An arginine sits on a helix of our target, offering a binder both a positive charge and a long stem to pack against. Around it lie a lysine, several hydrophobic side chains and a proline-bearing loop. The target is an AAA+ ATPase domain-containing protein from Scleractinia, possibly just one domain of it.

Target sequence: MFKCVEPGFSFKSPSNILIVGPTSCGKTTFLHHLLSENLDLFDERPPRVHYCYGSWQNKFDDMQRHGIEFFKGVPTHDDLTTWFGDKRGGILVLDDLMSEGGYDREILNLFTQYSHHMNVTVCYLCQDMFPQGKYAKTISWNTQYIIAFKNPRDKVALRTLLLQIYPTKWLPVMDIYNACTDRPYGYLLFDVHPASRDSTRLLSHLLRHEGCVRCYREK

Starting 65-residue minibinder: MLKWRFVKVLKLDEKELEEFLKKNGLKRRPVDPYTLLQADIGDYRIIVVYDKEEGAYFVYIFKRN

Modelled complex:
Amino acid sequence: MFKCVEPGFSFKSPSNILIVGPTSCGKTTFLHHLLSENLDLFDERPPRVHYCYGSWQNKFDDMQRHGIEFFKGVPTHDDLTTWFGDKRGGILVLDDLMSEGGYDREILNLFTQYSHHMNVTVCYLCQDMFPQGKYAKTISWNTQYIIAFKNPRDKVALRTLLLQIYPTKWLPVMDIYNACTDRPYGYLLFDVHPASRDSTRLLSHLLRHEGCVRCYREK
Amino acid sequence: MLKWRFVKVLKLDEKELEEFLKKNGLKRRPVDPYTLLQADIGDYRIIVVYDKEEGAYFVYIFKRN
Repeated sequence: MFKCVEPGFSFKSPSNILIVGPTSCGKTTFLHHLLSENLDLFDERPPRVHYCYGSWQNKFDDMQRHGIEFFKGVPTHDDLTTWFGDKRGGILVLDDLMSEGGYDREILNLFTQYSHHMNVTVCYLCQDMFPQGKYAKTISWNTQYIIAFKNPRDKVALRTLLLQIYPTKWLPVMDIYNACTDRPYGYLLFDVHPASRDSTRLLSHLLRHEGCVRCYREK
Repeated sequence: MLKWRFVKVLKLDEKELEEFLKKNGLKRRPVDPYTLLQADIGDYRIIVVYDKEEGAYFVYIFKRN
């Protein structure tokens, strides 16, 4: 049995954030709001944002006006050193680069070595929660926050996540997910950071325009 | 880091499920209308779910971190 409460929430920095859903589900819209208007949602306000993309989108024009620096493709080690070498931190966004993620070693290094070493929060946008690929499992295993949008075609992946976190309560959690994702561009956050309490793992309404943050707590 | 990491999922019909259960020394032990088994074997956790819409059994396999 779950109940809704309204706690405070902050992303613990640095961390790895996986944002999952099909195209047009609201992933880029969420990031637009987060990075343009809601950087105080991070426990330490990031001093810079580098957004790596495959194909330009119209939303990027406005995000660029908010100081987000766009980069086409997967960054090299030299790019990361230029951007984050002072170790003051920031956010690195990898927007749906999984098909280009044949740069397997670089992506693995971002999740295991560079992000920690450079004090960088990495946001990885993808369509599959458990993607195929040589290093995709390592990305999934090193993620502290999963923001799951509606995905009508892949209930198996969602069920996998729910069984991983809530093996005996996955059905009630599935109901929460469905209710949250039935909203236009709705999502559910799974906070699986090691330092987070088990009672505060399911959250929604993270962005300022959505009202108060909602947490779905086991009774 | 979660206690369990995902290894694989199998989509099985009833005959295949019975063979899987026999091979691994497992029996159905329903915990709810859809979850037919949750069992820990060594470092592995096995969860069997019946999906009525697919008419199939899904065997989820996790390994302890």

Every structure and outcome here is computed, not measured. Each round mutates the binder's best version so far, which we call the template.

Does F6→M/V7→E/Q38→Y make the binder–target association less stable? No, predicted stability is about the same, and the starting design remains the template. On the binder's first strand, methionine keeps F6's contact with target T160 but loses target F130, while E7 finds no steady partner. On the second strand, Y38 rests against target P167 and T168, which glutamine only grazed. A loss and a gain may be cancelling out.

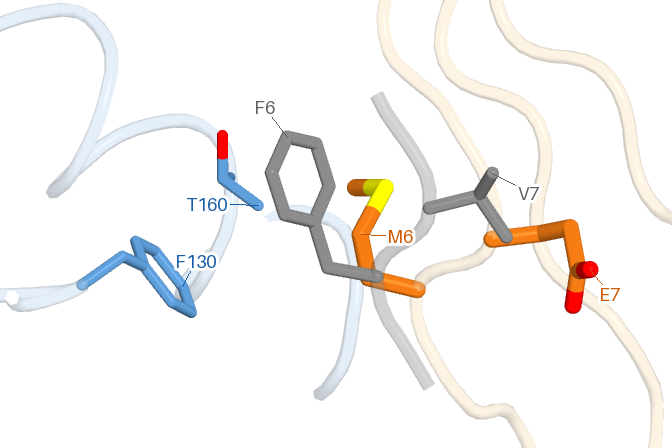
F6→M/V7→E near target F130 and T160, with old side chains in gray, new ones in orange and target residues in blue. The close-ups each come from a single predicted structure, whose polar contacts are dashed; the description keeps to bonds found in a majority of the models.

How does Y34→A/D43→K affect the binder's recognition of the target? Predicted recognition improves, and this becomes the template. Both mutations are in loops. Y34 lay against target L171, whereas the much smaller alanine meets target W170. Binder position 43 has no lasting contact with either charge. Removing bulk may let the loop settle more comfortably, but the two effects cannot be separated.

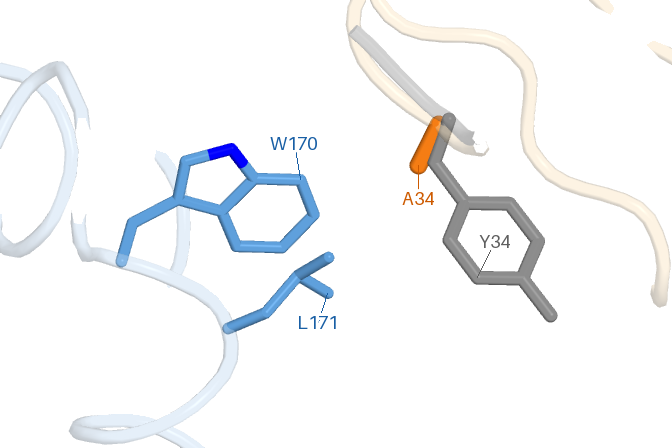
Y34→A beside target W170 and L171.

Does D51→Q/Y60→Q leave binding unchanged? No, predicted binding falls sharply, and the template stays. D51, on the binder's third strand, forms salt bridges with target K155 and R159. Y60, on its fourth, lies across target V156, R159, T160 and L163 and hydrogen-bonds to the arginine. The variant cannot be placed reliably, plausibly because glutamine supplies neither the negative charge nor the broad ring.

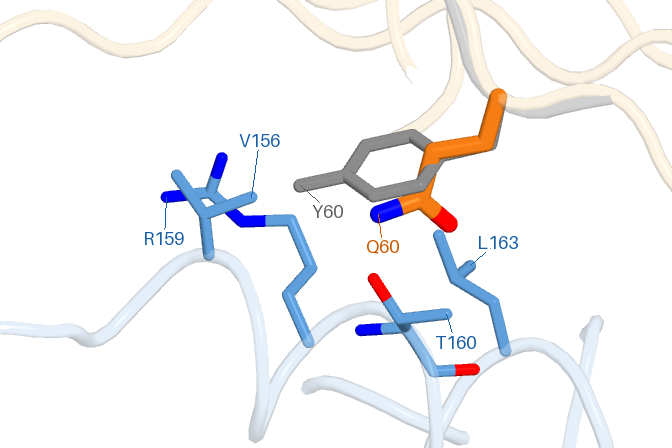
Y60→Q with target V156, R159, T160 and L163, the variant overlaid on the template's pose.

Does F6→N/T35→R destabilize the association? Yes, it is predicted to be far less stable, so neither mutation is kept. In the template, F6 nestles against target F130 and T160, and loop residue T35 hydrogen-bonds to target W170. Asparagine is a polar replacement for an oily ring, and arginine is much longer than threonine. Either could be disruptive, but there is no trustworthy model of the new contacts.

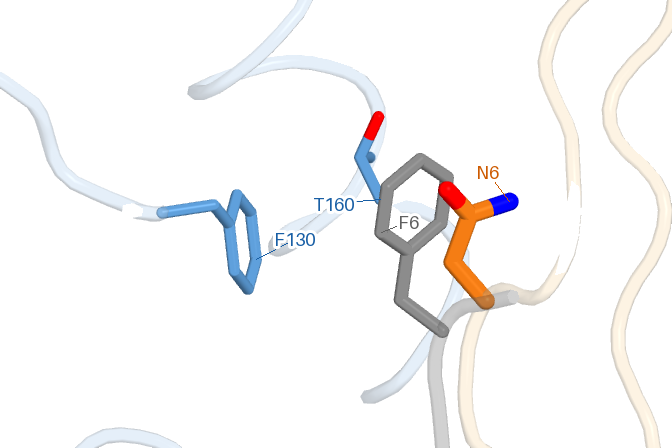
F6→N beside target F130 and T160.

What does R5→K/V7→I do to recognition? It looks essentially the same in the prediction, and the template is unchanged. Both first-strand mutations are conservative. Lysine, long and positive like arginine, still leans on target W141. Isoleucine loses only valine's faint brush with target K137.

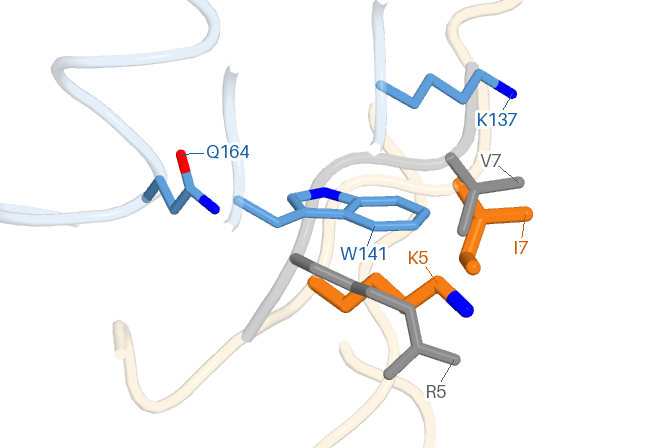
R5→K/V7→I with target K137, W141 and Q164.

Is binding unchanged by M1→N/V7→I? Yes, predicted binding is about level, so the template stands. At the binder's N terminus, methionine only skims target W141, V192 and P194, while asparagine settles against that proline. Binder I7 again has no steady partner. These seem to be peripheral positions.

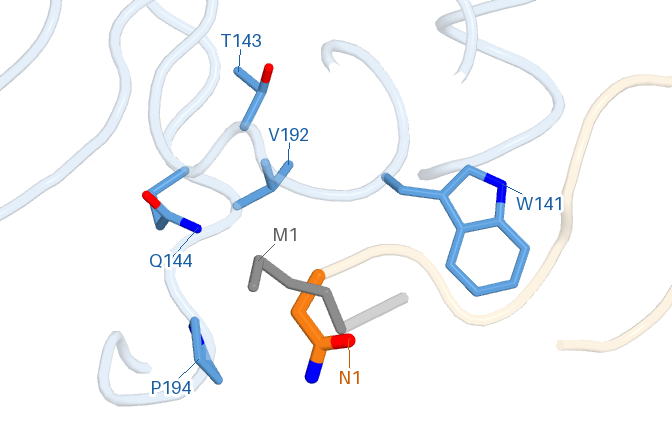
M1→N among target W141, T143, Q144, V192 and P194.

Does V7→L/I47→M/E53→D make the complex less stable? No, modelled stability is about the same, and none of these is carried forward. Binder L7 hydrogen-bonds to target K137 through the backbone. On the third strand, M47 keeps isoleucine's contact with target L163 and also reaches target P167. In a binder loop, D53 preserves glutamate's salt bridge to target K155. Each side chain keeps its chemical character, and the extra contacts bring no clear benefit.

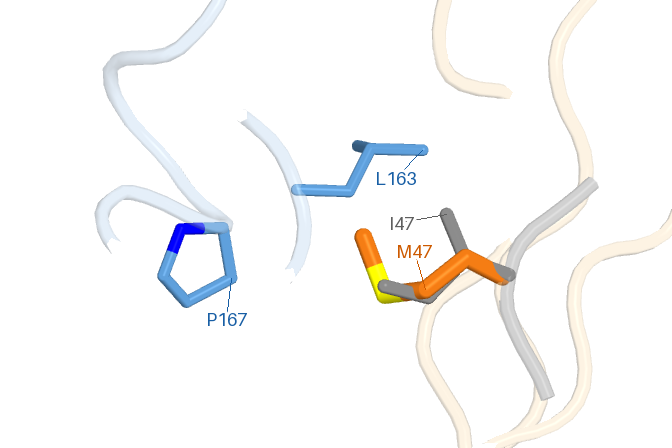
I47→M beside target L163 and P167.

How does recognition respond to M1→L/F58→D? It suffers badly in the prediction, and we keep the template. Leucine rests on target V192 and R201, where methionine made only glancing contacts. On the fourth strand, F58's packing against target V156 gives way to a salt bridge between D58 and target R159. Meanwhile, binder V49 loses its contact with that arginine, and binder D51 loses its bridge to target K155. The aspartate may be removing hydrophobic cover and disturbing its neighbors, though it is not tested alone.

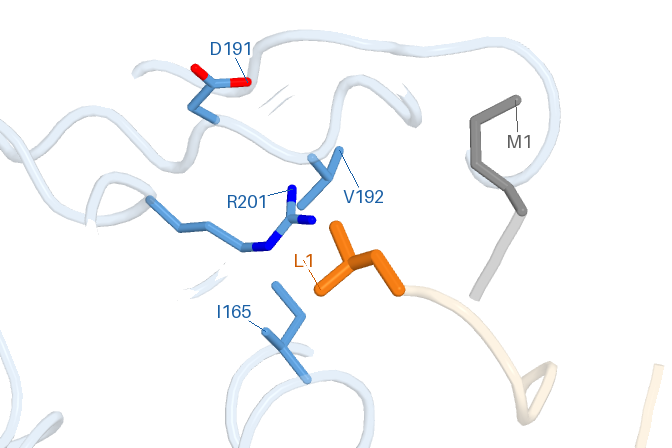
M1→L with target I165, D191, V192 and R201, the old binder overlaid on the new pose.

Does N65→Q leave binding as it was? Yes, computed binding is essentially unchanged, as is the template. The binder's last residue has no steady contact as asparagine, while the longer glutamine reaches target W141. A touch from a presumably mobile chain end may be worth little.

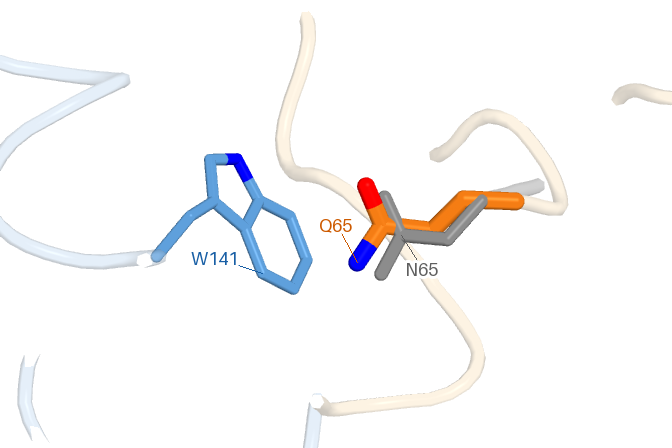
N65→Q beside target W141.

Does I47→V/F58→I/F62→L weaken the association? Yes, it is predicted to be much weaker, and the mutations are dropped. In the template, I47 meets target L163, F58 covers target V156, and fourth-strand F62 lies over target T160, L163 and Q164. Every replacement is still hydrophobic but smaller, and the variant has no dependable bound arrangement. This suggests that size and shape matter along the helix, as well as oiliness.

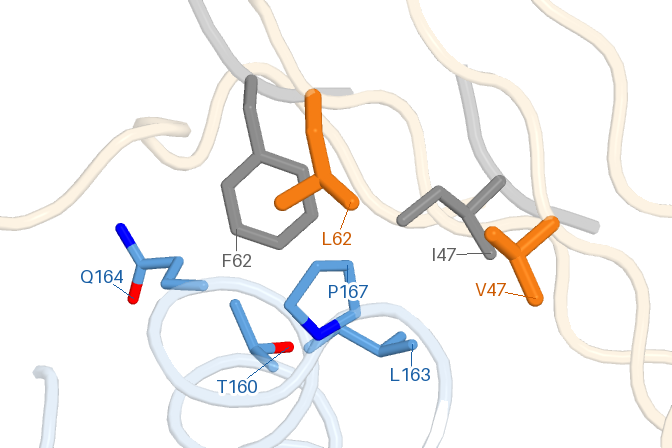
I47→V/F62→L with target T160, L163, Q164 and P167.

What is the effect of W4→A/V49→K/F62→S on recognition? Predicted recognition suffers greatly, and the template stays. First-strand W4 hydrogen-bonds to target Q164 through the backbone, which alanine could in principle also do. Third-strand V49 tucks against target R159 and W170, so lysine would bring one positive charge up to another. Serine removes the ring that binder F62 lays on the helix. With no reliable model of the complex, the blame cannot be divided.

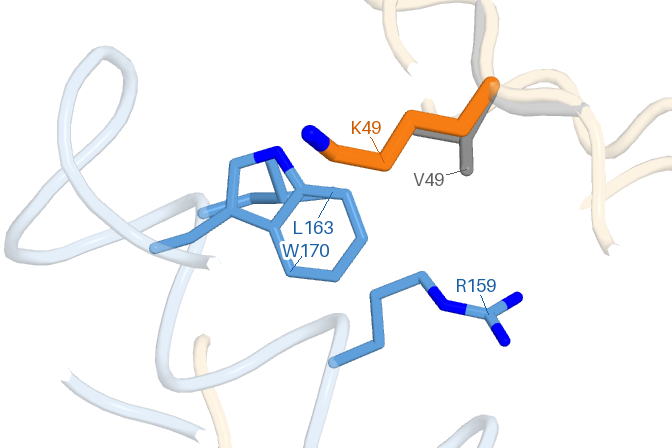
V49→K with target R159, L163 and W170, the variant overlaid on the template's pose.

Does binding stay the same with D51→L/F62→S? No, it is predicted to drop steeply, and neither mutation is kept. Leucine cannot reproduce aspartate's salt bridges to target K155 and R159, and serine is too small to span target T160, L163 and Q164. The variant's placement is uncertain, but it probably loses charge pairing and packing together.

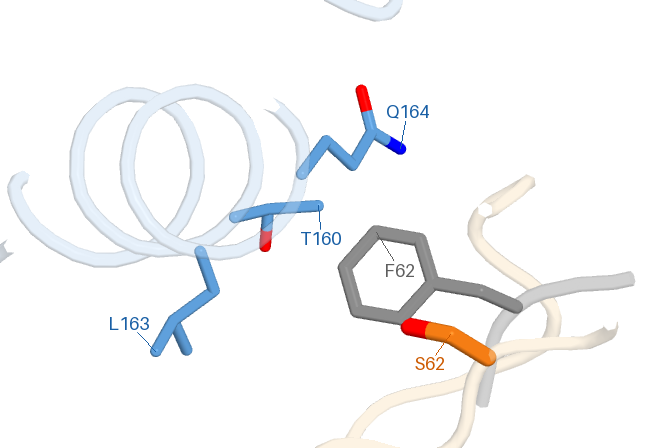
F62→S beside target T160, L163 and Q164.

Does D13→N/F58→Y/R64→K make the association less stable? No, it is predicted to become more stable, and all three mutations join the template. Binder positions 13, in a loop, and 64, on the fourth strand, have no steady target contact before or after. Y58 keeps an aromatic ring on target V156 while adding a hydroxyl, and binder E54 gains a salt bridge to target K155. Tyrosine may suit this border between oily and charged surfaces, but the credit belongs to the set.

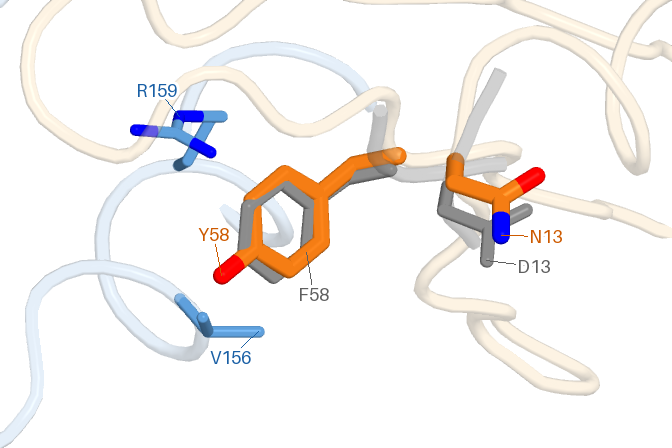
D13→N/F58→Y, with target V156 and R159 drawn.

How well does the binder recognize the target after Y58→D/Y60→W? Far less well, the prediction says, so the template holds. Aspartate again removes the ring that covers target V156. Tryptophan is aromatic, but it is bulkier than Y60, which fits against target R159, T160 and L163, and it may not preserve the hydrogen bond to the arginine. No convincing complex emerges to show which matters more.

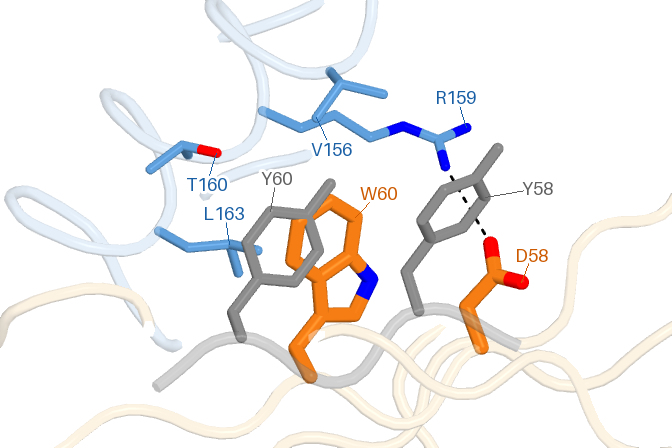
Y58→D/Y60→W with target V156, R159, T160 and L163.

Does N65→Q leave binding unchanged on this newer template? Yes, predicted binding is about the same, and asparagine stays. This time asparagine is the one touching target W141, and glutamine loses the contact. Neither gaining nor losing it makes a clear difference, which suggests that it is incidental.

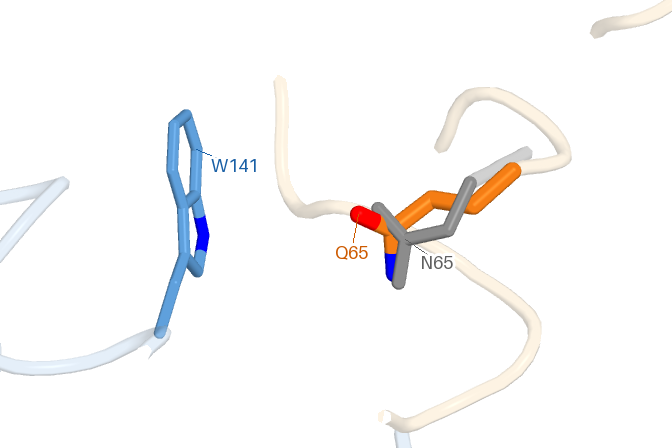
N65→Q on the newer template, near target W141.

Does Q38→I destabilize the complex? No, modelled stability increases, and this becomes the template. Where second-strand glutamine hardly reached target P167 and T168, isoleucine sits against both, probably a good match for the proline ring and threonine methyl group. Nearby loop contacts shift too: binder V31 gains target T168, binder D32 and A34 leave target L171, and that alanine also leaves target W170. This single mutation earns the credit, whether through its own packing or the rearrangement.

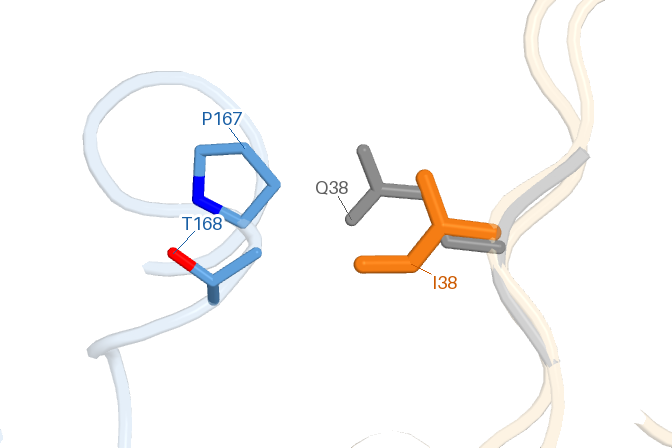
Q38→I beside target P167 and T168.

The best design overall carries D13→N/Y34→A/Q38→I/D43→K/F58→Y/R64→K. It is predicted to bind far better than the start, with a confidently modelled interface.

Final sequence: MLKWRFVKVLKLNEKELEEFLKKNGLKRRPVDPATLLIADIGKYRIIVVYDKEEGAYYVYIFKKN

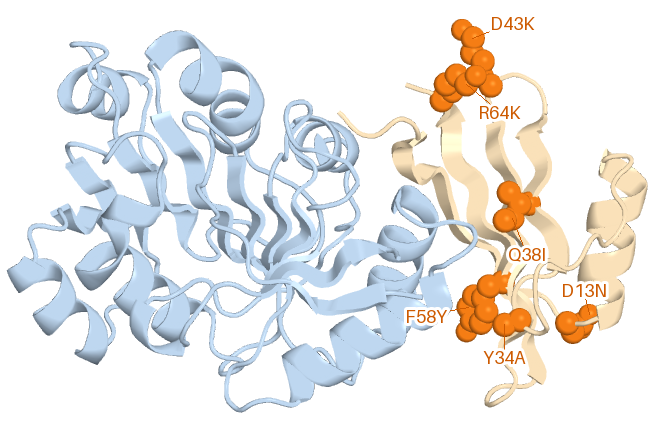
The final complex, with the target in pale blue, the binder in pale orange and side chains that differ from the start as orange spheres.

So what does this target want? The predictions favor a well-filled hydrophobic face against the target helix from K155 to Q164. On the binder, that means I47 or a similarly sized methionine, V49, an aromatic ring at 58 (tyrosine in the best design), Y60 and F62. They also favor acidic partners for target K155 and R159, supplied by binder D51, with E54 helping at the lysine. Most of this evidence comes from combined mutations. The clearest individual preference is isoleucine at binder position 38, facing target P167 and T168.

Around that core, the favored designs keep a hydrophobic side chain at binder position 6 and T35's hydrogen bond to target W170, while binder positions 7 and 65 look tolerant. The predictions argue against shrinking several core side chains at once, replacing the core's rings with polar groups, neutralizing binder D51, or putting lysine at 49 or aspartate at 58, even when a new salt bridge is on offer.